Researcher: The target is an ArsR family transcriptional regulator: MSQEVLERLREASVPVFGNRYRAELMLALASADGRGVCLGDLAVARQVQASVYHAPMRALVEAGLARKLPRTVGERRRWYRRSDDDALWQCLADLLSRLAQAPVPMRVG

The starting binder is an antibody Fv: VH: QVQLVQSGAEVKKPGSSVKVSCKASGYTFTDSDIEWVRQAPGQGLEWMGIIYLHDGKTDYNQRFKGRVTITADESTSTAYMELSSLRSEDTAVYYCAREDPETDPPLGLWGQGTLVTVSS VL: DIVMTQTPLSLSVTPGQPASISCRSSQSLLLGDGNTDLHWYLQKPGQSPQLLIYEISNRASGVPDRFSGSGSGTDFTLKISRVEAEDVGVYYCMQAIQNPVTFGQGTKLEIK

The predicted pose of the binder on its target:
């Protein structure tokens, strides 16, 4: 994802989802493999402070859209996964993909 | 409000045991693990162990192997640390801690500490 | 066990001046995705330790921006751009990538 696309997503995330970082966080949850999402790792990859993700992730967990995975011996980092509602997440993934794409110029006609 | 409140100070004789409690409030008790750290007077911090509240498993610092037992009672939202075969060098403040309530790092929220004095 | 070594063990600083504390680990703390569970704590006199900086460089809630953290691998630094009287206490670095969790020896900060 280019930095330009990422910034567009952040700008749309404020009016649509009420938080600058919620859209990209949901996209990360939708795209995650079986390990899920670690907020520190995401922050490094996105060149932001991890603190930007905690409030929006907490809201997603409260809403039942994400779950906080238990820690185990040998993995002290906190991981999160999307909920198991596949139909809901397919709708969200479609929405997030459209928000991440550049607008298509409208033709006059 | 998320907080950890520990039991009061104790004076113990060498060879005895102490059991310190840590009562959690303001959150679902099993959502955050409880870790124990001690600090001898004028000294640094020493991690003792953790209880993983999801499944009740524990992991201990090998320095304390055989002497420390960490348990929890979900019905009272209370974790316990028991240290047996006390020696004078076990005189310390004992802390319970959990991950920060607003972020994910471990040991982000601490109890007030419990002074345990071991003297003859 | 991962040994954490702090230098200096004691600092005496004139108010308004900067301070810097070094923390070194006996093995690399670098994780596969480039993140590191290296944290800093401040213990003010008579108080429990409090989280100051987490994951190298992120300030905990309420921590002033005069505190900053940096480093990677085995070498980490906490900086205070302008020391104030409320900053007195003992600073600890800590690794949490594996059990046992280990702390540096502590650096006592005092005002001259």
């Amino acid at each position: 994802m280019s930095q330009e696309v990422l910034e567009r997503l952040r700008e749309a995330s404020v009016p649509v989802f009420g938080n600058r970082y919620r859209a990209e966080l949901m996209l990360a949850l939708a795209s995650a493999d079986g390990r899920g999402v670690c907020l520190g790792d995401l922050a490094v990859a996105r060149q932001v402070q991890a603190s930007v993700y905690h409030a929006p992730m907490r809201a997603l967990v409260e809403a039942g859209l994400a779950r906080k995975l238990p820690r185990t011996v040998g993995e002290r980092r906190r991981w999160y996964r999307r909920s198991d509602d596949d139909a809901l997440w397919q709708c969200l993934a479609d929405l997030l993909s459209r928000l991440a794409q550049a607008p298509v110029p409208m033709r006059v006609g | 409000q998320v907080q950890l409140v520990q039991s009061g100070a104790e004076v113990k004789k060498p060879g005895s045991s102490v059991k310190v409690s840590c009562k959690a409030s303001g959150y679902t008790f099993t959502d955050s693990d409880i870790e124990w750290v001690r600090q001898a007077p004028g000294q640094g911090l020493e991690w003792m162990g953790i209880i993983y509240l999801h499944d009740g498993k524990t992991d201990y610092n090998q320095r304390f192997k055989g002497r420390v037992t960490i348990t929890a009672d979900e019905s009272t939202s209370t974790a316990y640390m028991e240290l047996s075969s006390l020696r004078s060098e076990d005189t310390a403040v004992y802390y319970c801690a959990r991950e920060d309530p607003e972020t994910d790092p471990p040991l982000g929220l601490w109890g007030q500490g419990t002074l345990v004095t071991v003297s003859s | 066990d991962i040994v954490m070594t702090q230098t200096p063990l004691s600092l005496s600083v004139t108010p308004g001046q900067p301070a810097s504390i070094s923390c070194r680990s006996s093995q690399s703390l670098l994780l596969g995705d480039g993140n590191t569970d290296l944290h800093w704590y401040l213990q003010k006199p008579g108080q429990s330790p409090q989280l100051l900086i987490y994951e190298i460089s992120n300030r905990a809630s309420g921590v002033p921006d005069r505190f900053s953290g940096s480093g990677s691998g085995t070498d980490f630094t906490l900086k205070i751009s302008r020391v104030e009287a409320e900053d007195v206490g003992v600073y600890y670095c800590m690794q949490a990538i594996q059990n046992p969790v280990t702390f540096g020896q502590g650096t006592k900060l005092e005002i001259k």

Where do they meet?

Modeller: Mainly at a target loop running from P70 to R78, rich in arginine, and at neighboring helices. HC and LC mark the antibody's heavy and light chains, each numbered sequentially. All structures and binding effects here come from computation, not measurement.

Researcher: Up, down or flat: how does HC Y52->F with HC P106->S affect binding?

Modeller: Up, in the prediction. HC F52 rests against target R71, T72 and V73 as tyrosine did. In CDR-H3, proline only grazed target R76, whereas serine hydrogen-bonds to R71 and R76. That may explain the gain, though neither substitution is isolated. This becomes the working design.

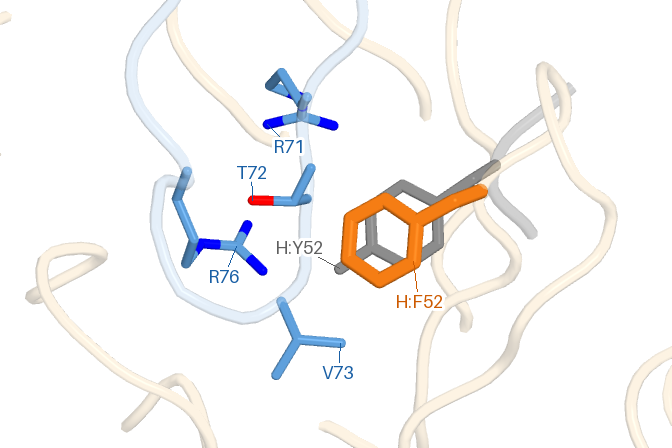
HC Y52->F beside target R71, T72, V73 and R76, with the old side chain gray, the new orange and the target's residues blue. In every panel, a dashed line is a polar contact in that particular model; the text counts only contacts that most of the models share.

Researcher: What happens with HC E99->A and LC I97->T?

Modeller: Predicted binding decreases sharply. In CDR-H3, alanine gives up glutamate's salt bridges to target R71 and R78. That is the likelier cause, since either residue at LC 97 only skims target R76.

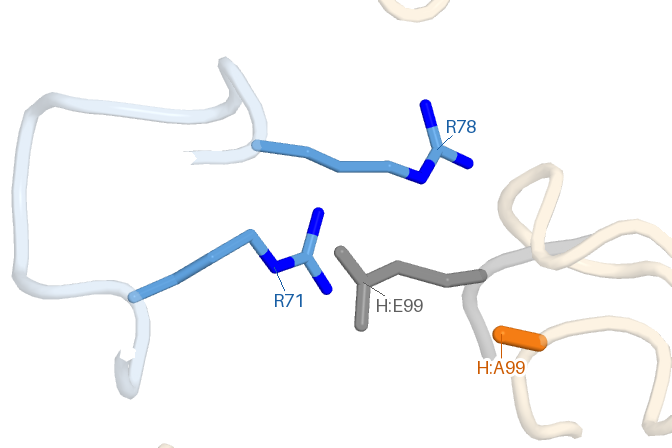
HC E99->A beside target R71 and R78.

Researcher: Is HC F52->Y with HC H54->Y likely to harm or help?

Modeller: Very harmful, by prediction. Both CDR-H2 positions keep their packing, and HC Y52 adds a hydrogen bond to the target's G74 backbone. But HC E35 loses its salt bridge to target R71, and CDR-H3 loses some arginine packing, perhaps outweighing that bond.

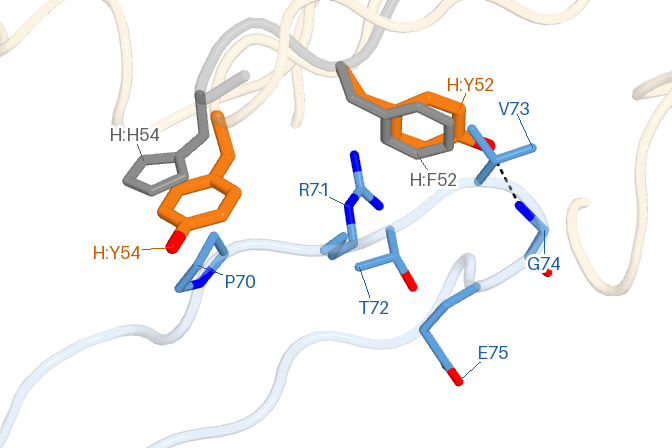
HC F52->Y and HC H54->Y along target P70 to E75.

Researcher: LC L31->K with LC T36->S: good idea or bad?

Modeller: Good idea; predicted affinity rises. In CDR-L1, lysine keeps leucine's packing against target R77 and adds a salt bridge to target E75, apparently worth the nearby like charge. LC 36 makes no lasting contact either way. Both substitutions join the working design.

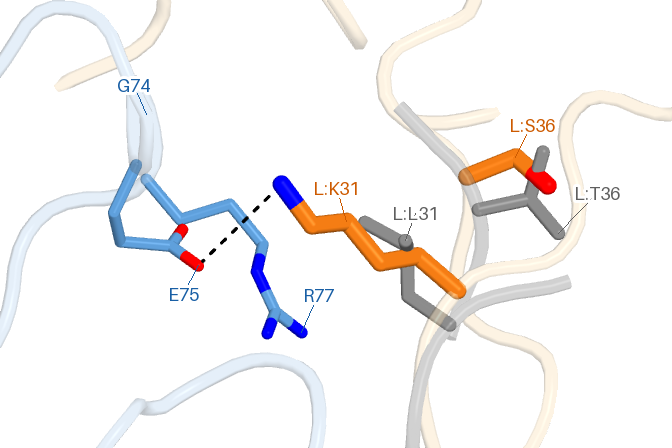
LC L31->K and LC T36->S with target G74, E75 and R77.

Researcher: Up, down or flat for HC H54->F with HC E99->V?

Modeller: Far down, as computed. The design has no reliable pose, so its contacts are unknown. Histidine lay against target P70, and valine cannot replace glutamate's salt bridges, which is a plausible cause.

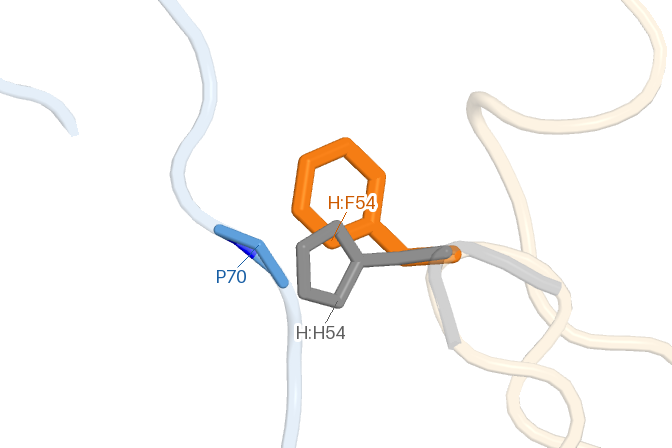
HC H54->F near target P70, laid onto the earlier design's pose.

Researcher: What happens with LC Y54->V and LC N99->I?

Modeller: Expected binding decreases greatly. The framework tyrosine's faint contact with target S51 and H54 disappears, and CDR-L3 trades a hydrogen bond to target R76 for packing. The pose also moves, and HC E35 and HC S106 lose their bonds to target R71.

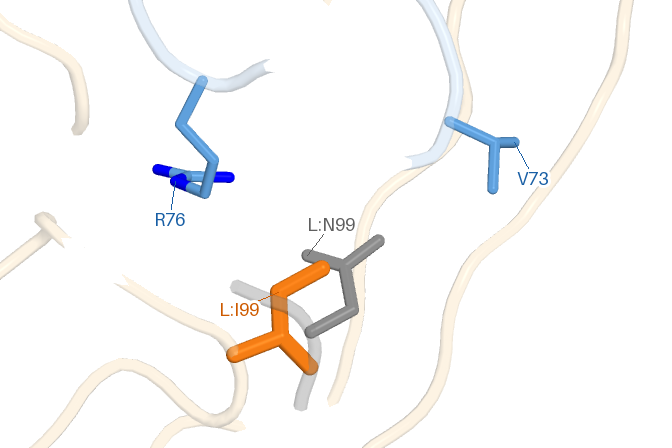
LC N99->I beside target V73 and R76.

Researcher: Is HC S32->W with HC S106->D likely to harm or help?

Modeller: It is predicted to harm. Tryptophan in CDR-H1 swaps a glancing contact with target R78 for one with K68. Aspartate forms salt bridges to target R71 and R76, but R71 loses its bridge to HC E35 and its packing with HC E99. The acids may compete for one arginine.

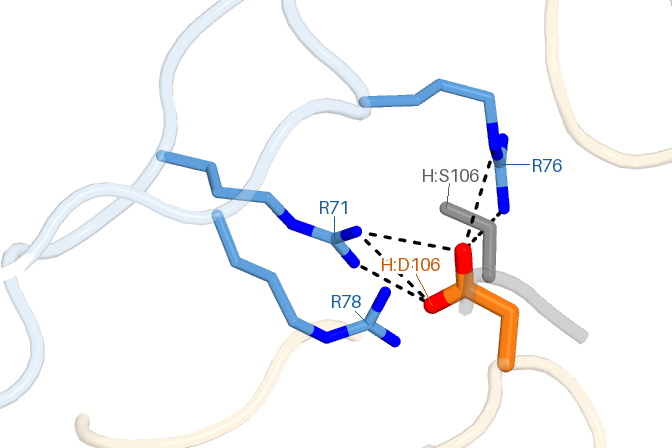
HC S106->D among target R71, R76 and R78.

Researcher: HC E99->W with HC T103->L: good idea or bad?

Modeller: Bad idea; predicted binding falls steeply, and no dependable pose emerges. In the working design, threonine contacts target H54, while glutamate pairs with target R71 and R78. A bulky, neutral tryptophan probably suits those arginines poorly.

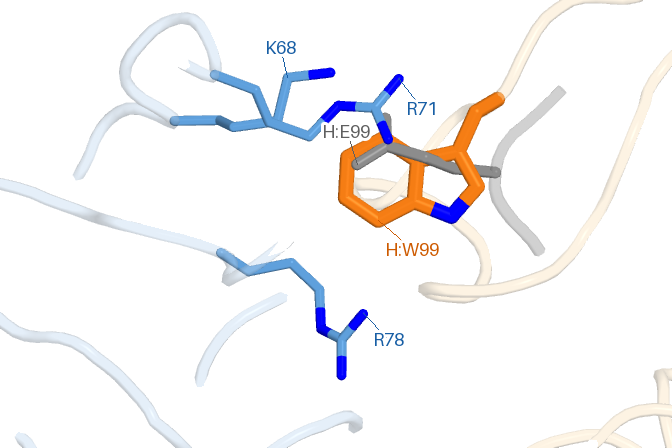
HC E99->W with target K68, R71 and R78.

Researcher: Up, down or flat for HC S106->M with LC Y54->H?

Modeller: Down, in the prediction. Methionine replaces serine's hydrogen bonds with packing against target R71, which loses its salt bridges to HC D33 and HC E35. The new histidine just brushes target A50. A larger side chain at HC 106 may disturb the charged cluster.

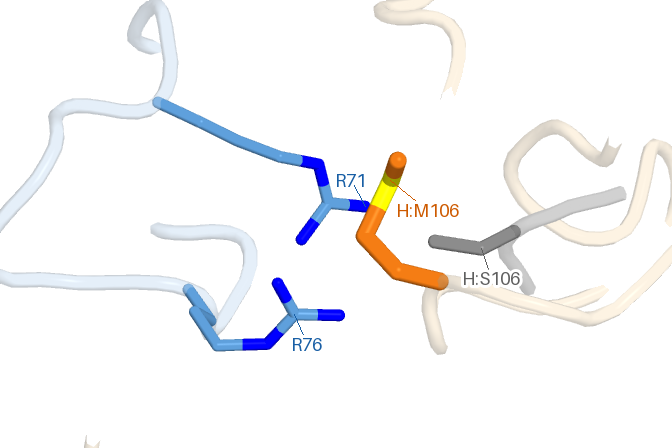
HC S106->M beside target R71 and R76.

Researcher: What happens with HC E99->T and HC T103->P?

Modeller: Computed binding decreases sharply, with no trustworthy pose to inspect. Threonine lacks the charge that paired with the target's arginines, and proline may distort the backbone that bonded to target H54.

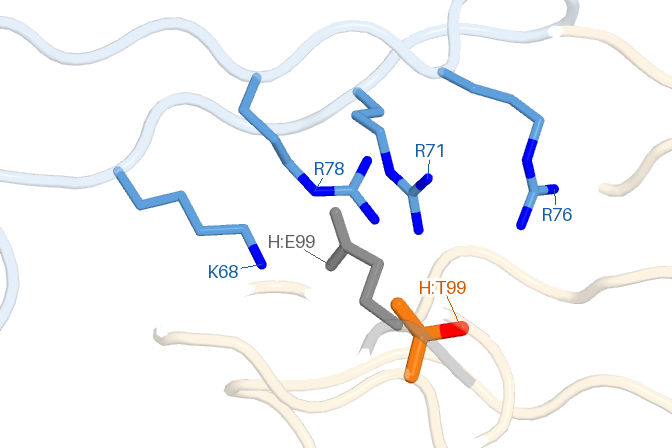
HC E99->T with target K68, R71, R76 and R78.

Researcher: Is HC F52->T with LC K31->R likely to harm or help?

Modeller: Very harmful, in the prediction. Of the ring's three target partners, threonine keeps only V73. Arginine holds neither of lysine's contacts with target E75 and R77, and the pose shifts. Shape seems to matter alongside charge.

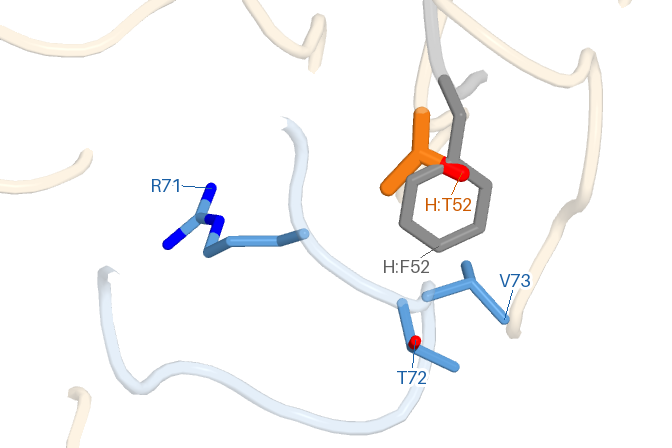
HC F52->T beside target R71, T72 and V73.

Researcher: HC E102->Y with HC T103->L: good idea or bad?

Modeller: Bad idea; predicted binding drops a long way. These CDR-H3 positions keep their backbone hydrogen bonds to target H54 and R58, and the packing on that histidine, so the contacts don't explain it.

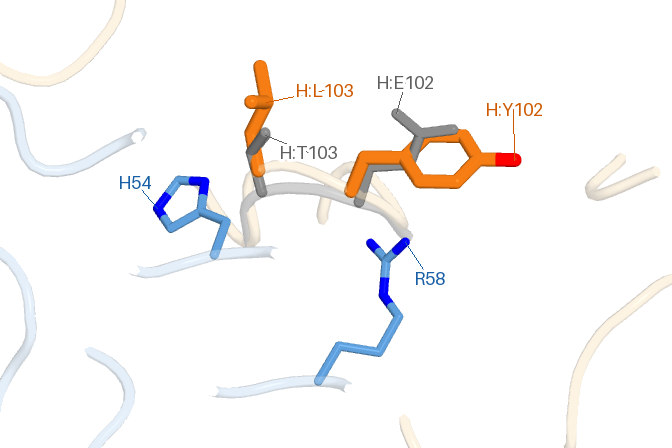
HC E102->Y and HC T103->L beside target H54 and R58.

Researcher: Up, down or flat for HC S106->F with LC D33->A?

Modeller: Down, as modelled. Phenylalanine lies against target R71 and R76 without serine's hydrogen bonds, a plausible cost. In CDR-L1, alanine packs against target D41, which aspartate hardly reached.

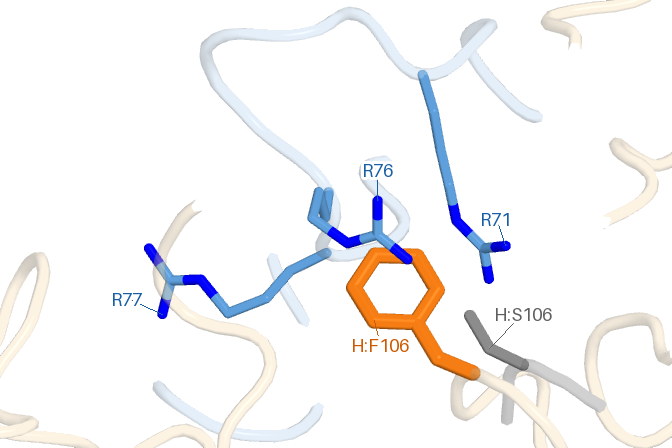
HC S106->F beside target R71, R76 and R77.

Researcher: What happens with LC D33->A and LC I56->V?

Modeller: Predicted binding increases, and both enter the working design. LC 33 still only grazes target D41 and V44, and LC 56 in CDR-L2 still has no stable contact. LC K31 gains a hydrogen bond to the target's G74 backbone and LC N35 packs against target V44, though HC S106 loses its bond to target R71. Removing an acid near target D41 may ease repulsion.

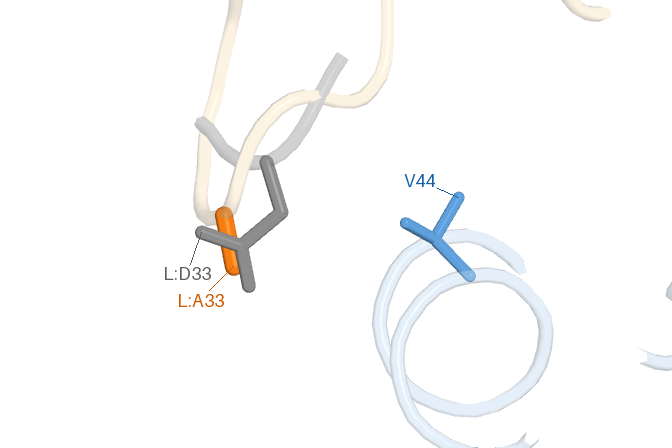
LC D33->A near target V44.

Researcher: Is HC P101->Q with LC Y54->N likely to harm or help?

Modeller: Considerable harm is expected. LC Y54 hydrogen-bonds to target H54 in the working design, and asparagine loses that contact. Glutamine, like proline, makes only marginal contacts, while HC T103 and HC D104 stop packing against target H54. Proline may have braced CDR-H3.

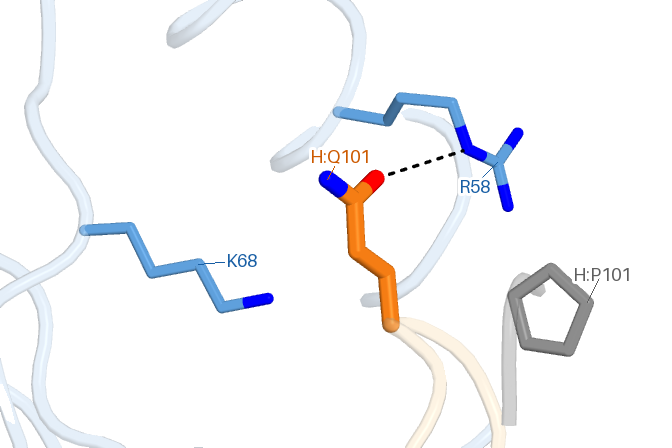
HC P101->Q near target R58 and K68, with the old binder laid onto the new pose.

Researcher: HC D33->Q with LC Y54->R: good idea or bad?

Modeller: Bad idea; computed binding drops heavily. Arginine keeps the hydrogen bond to target H54. Glutamine in CDR-H1 still packs against target R71, but the salt bridges to it from this position and HC E35 vanish, which probably contributes.

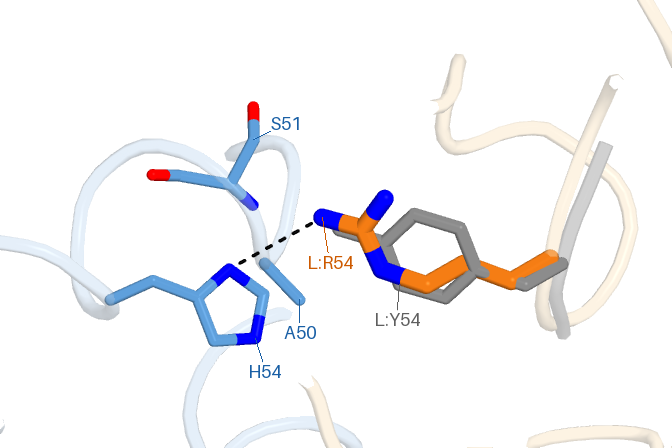
LC Y54->R beside target A50, S51 and H54.

Researcher: Which design is best overall?

Modeller: The one carrying HC Y52->F and P106->S with LC L31->K, D33->A, T36->S and I56->V. It is predicted to bind far better than the start, with a confidently modelled interface: VH: QVQLVQSGAEVKKPGSSVKVSCKASGYTFTDSDIEWVRQAPGQGLEWMGIIFLHDGKTDYNQRFKGRVTITADESTSTAYMELSSLRSEDTAVYYCAREDPETDPSLGLWGQGTLVTVSS VL: DIVMTQTPLSLSVTPGQPASISCRSSQSLLKGAGNSDLHWYLQKPGQSPQLLIYEVSNRASGVPDRFSGSGSGTDFTLKISRVEAEDVGVYYCMQAIQNPVTFGQGTKLEIK

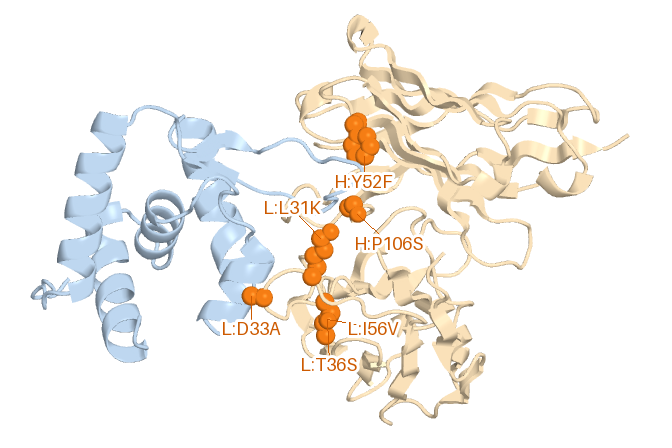
The final complex, with the target pale blue, the binder pale orange and the changed side chains as orange spheres.

Researcher: What does this target want from a binder?

Modeller: The predictions favor acids at HC 33, 35 and 99 around target R71, R76 and R78, with small, polar serine at HC 106 and hydrogen-bonding asparagine at LC 99. They favor phenylalanine at HC 52 against the target loop, lysine at LC 31 toward target E75, and HC T103, HC D104 and LC Y54 around target H54.

They disfavor removing HC E99, putting bulk or another acid at HC 106, and replacing LC Y54. Because the substitutions come in pairs, each single-position preference remains an inference.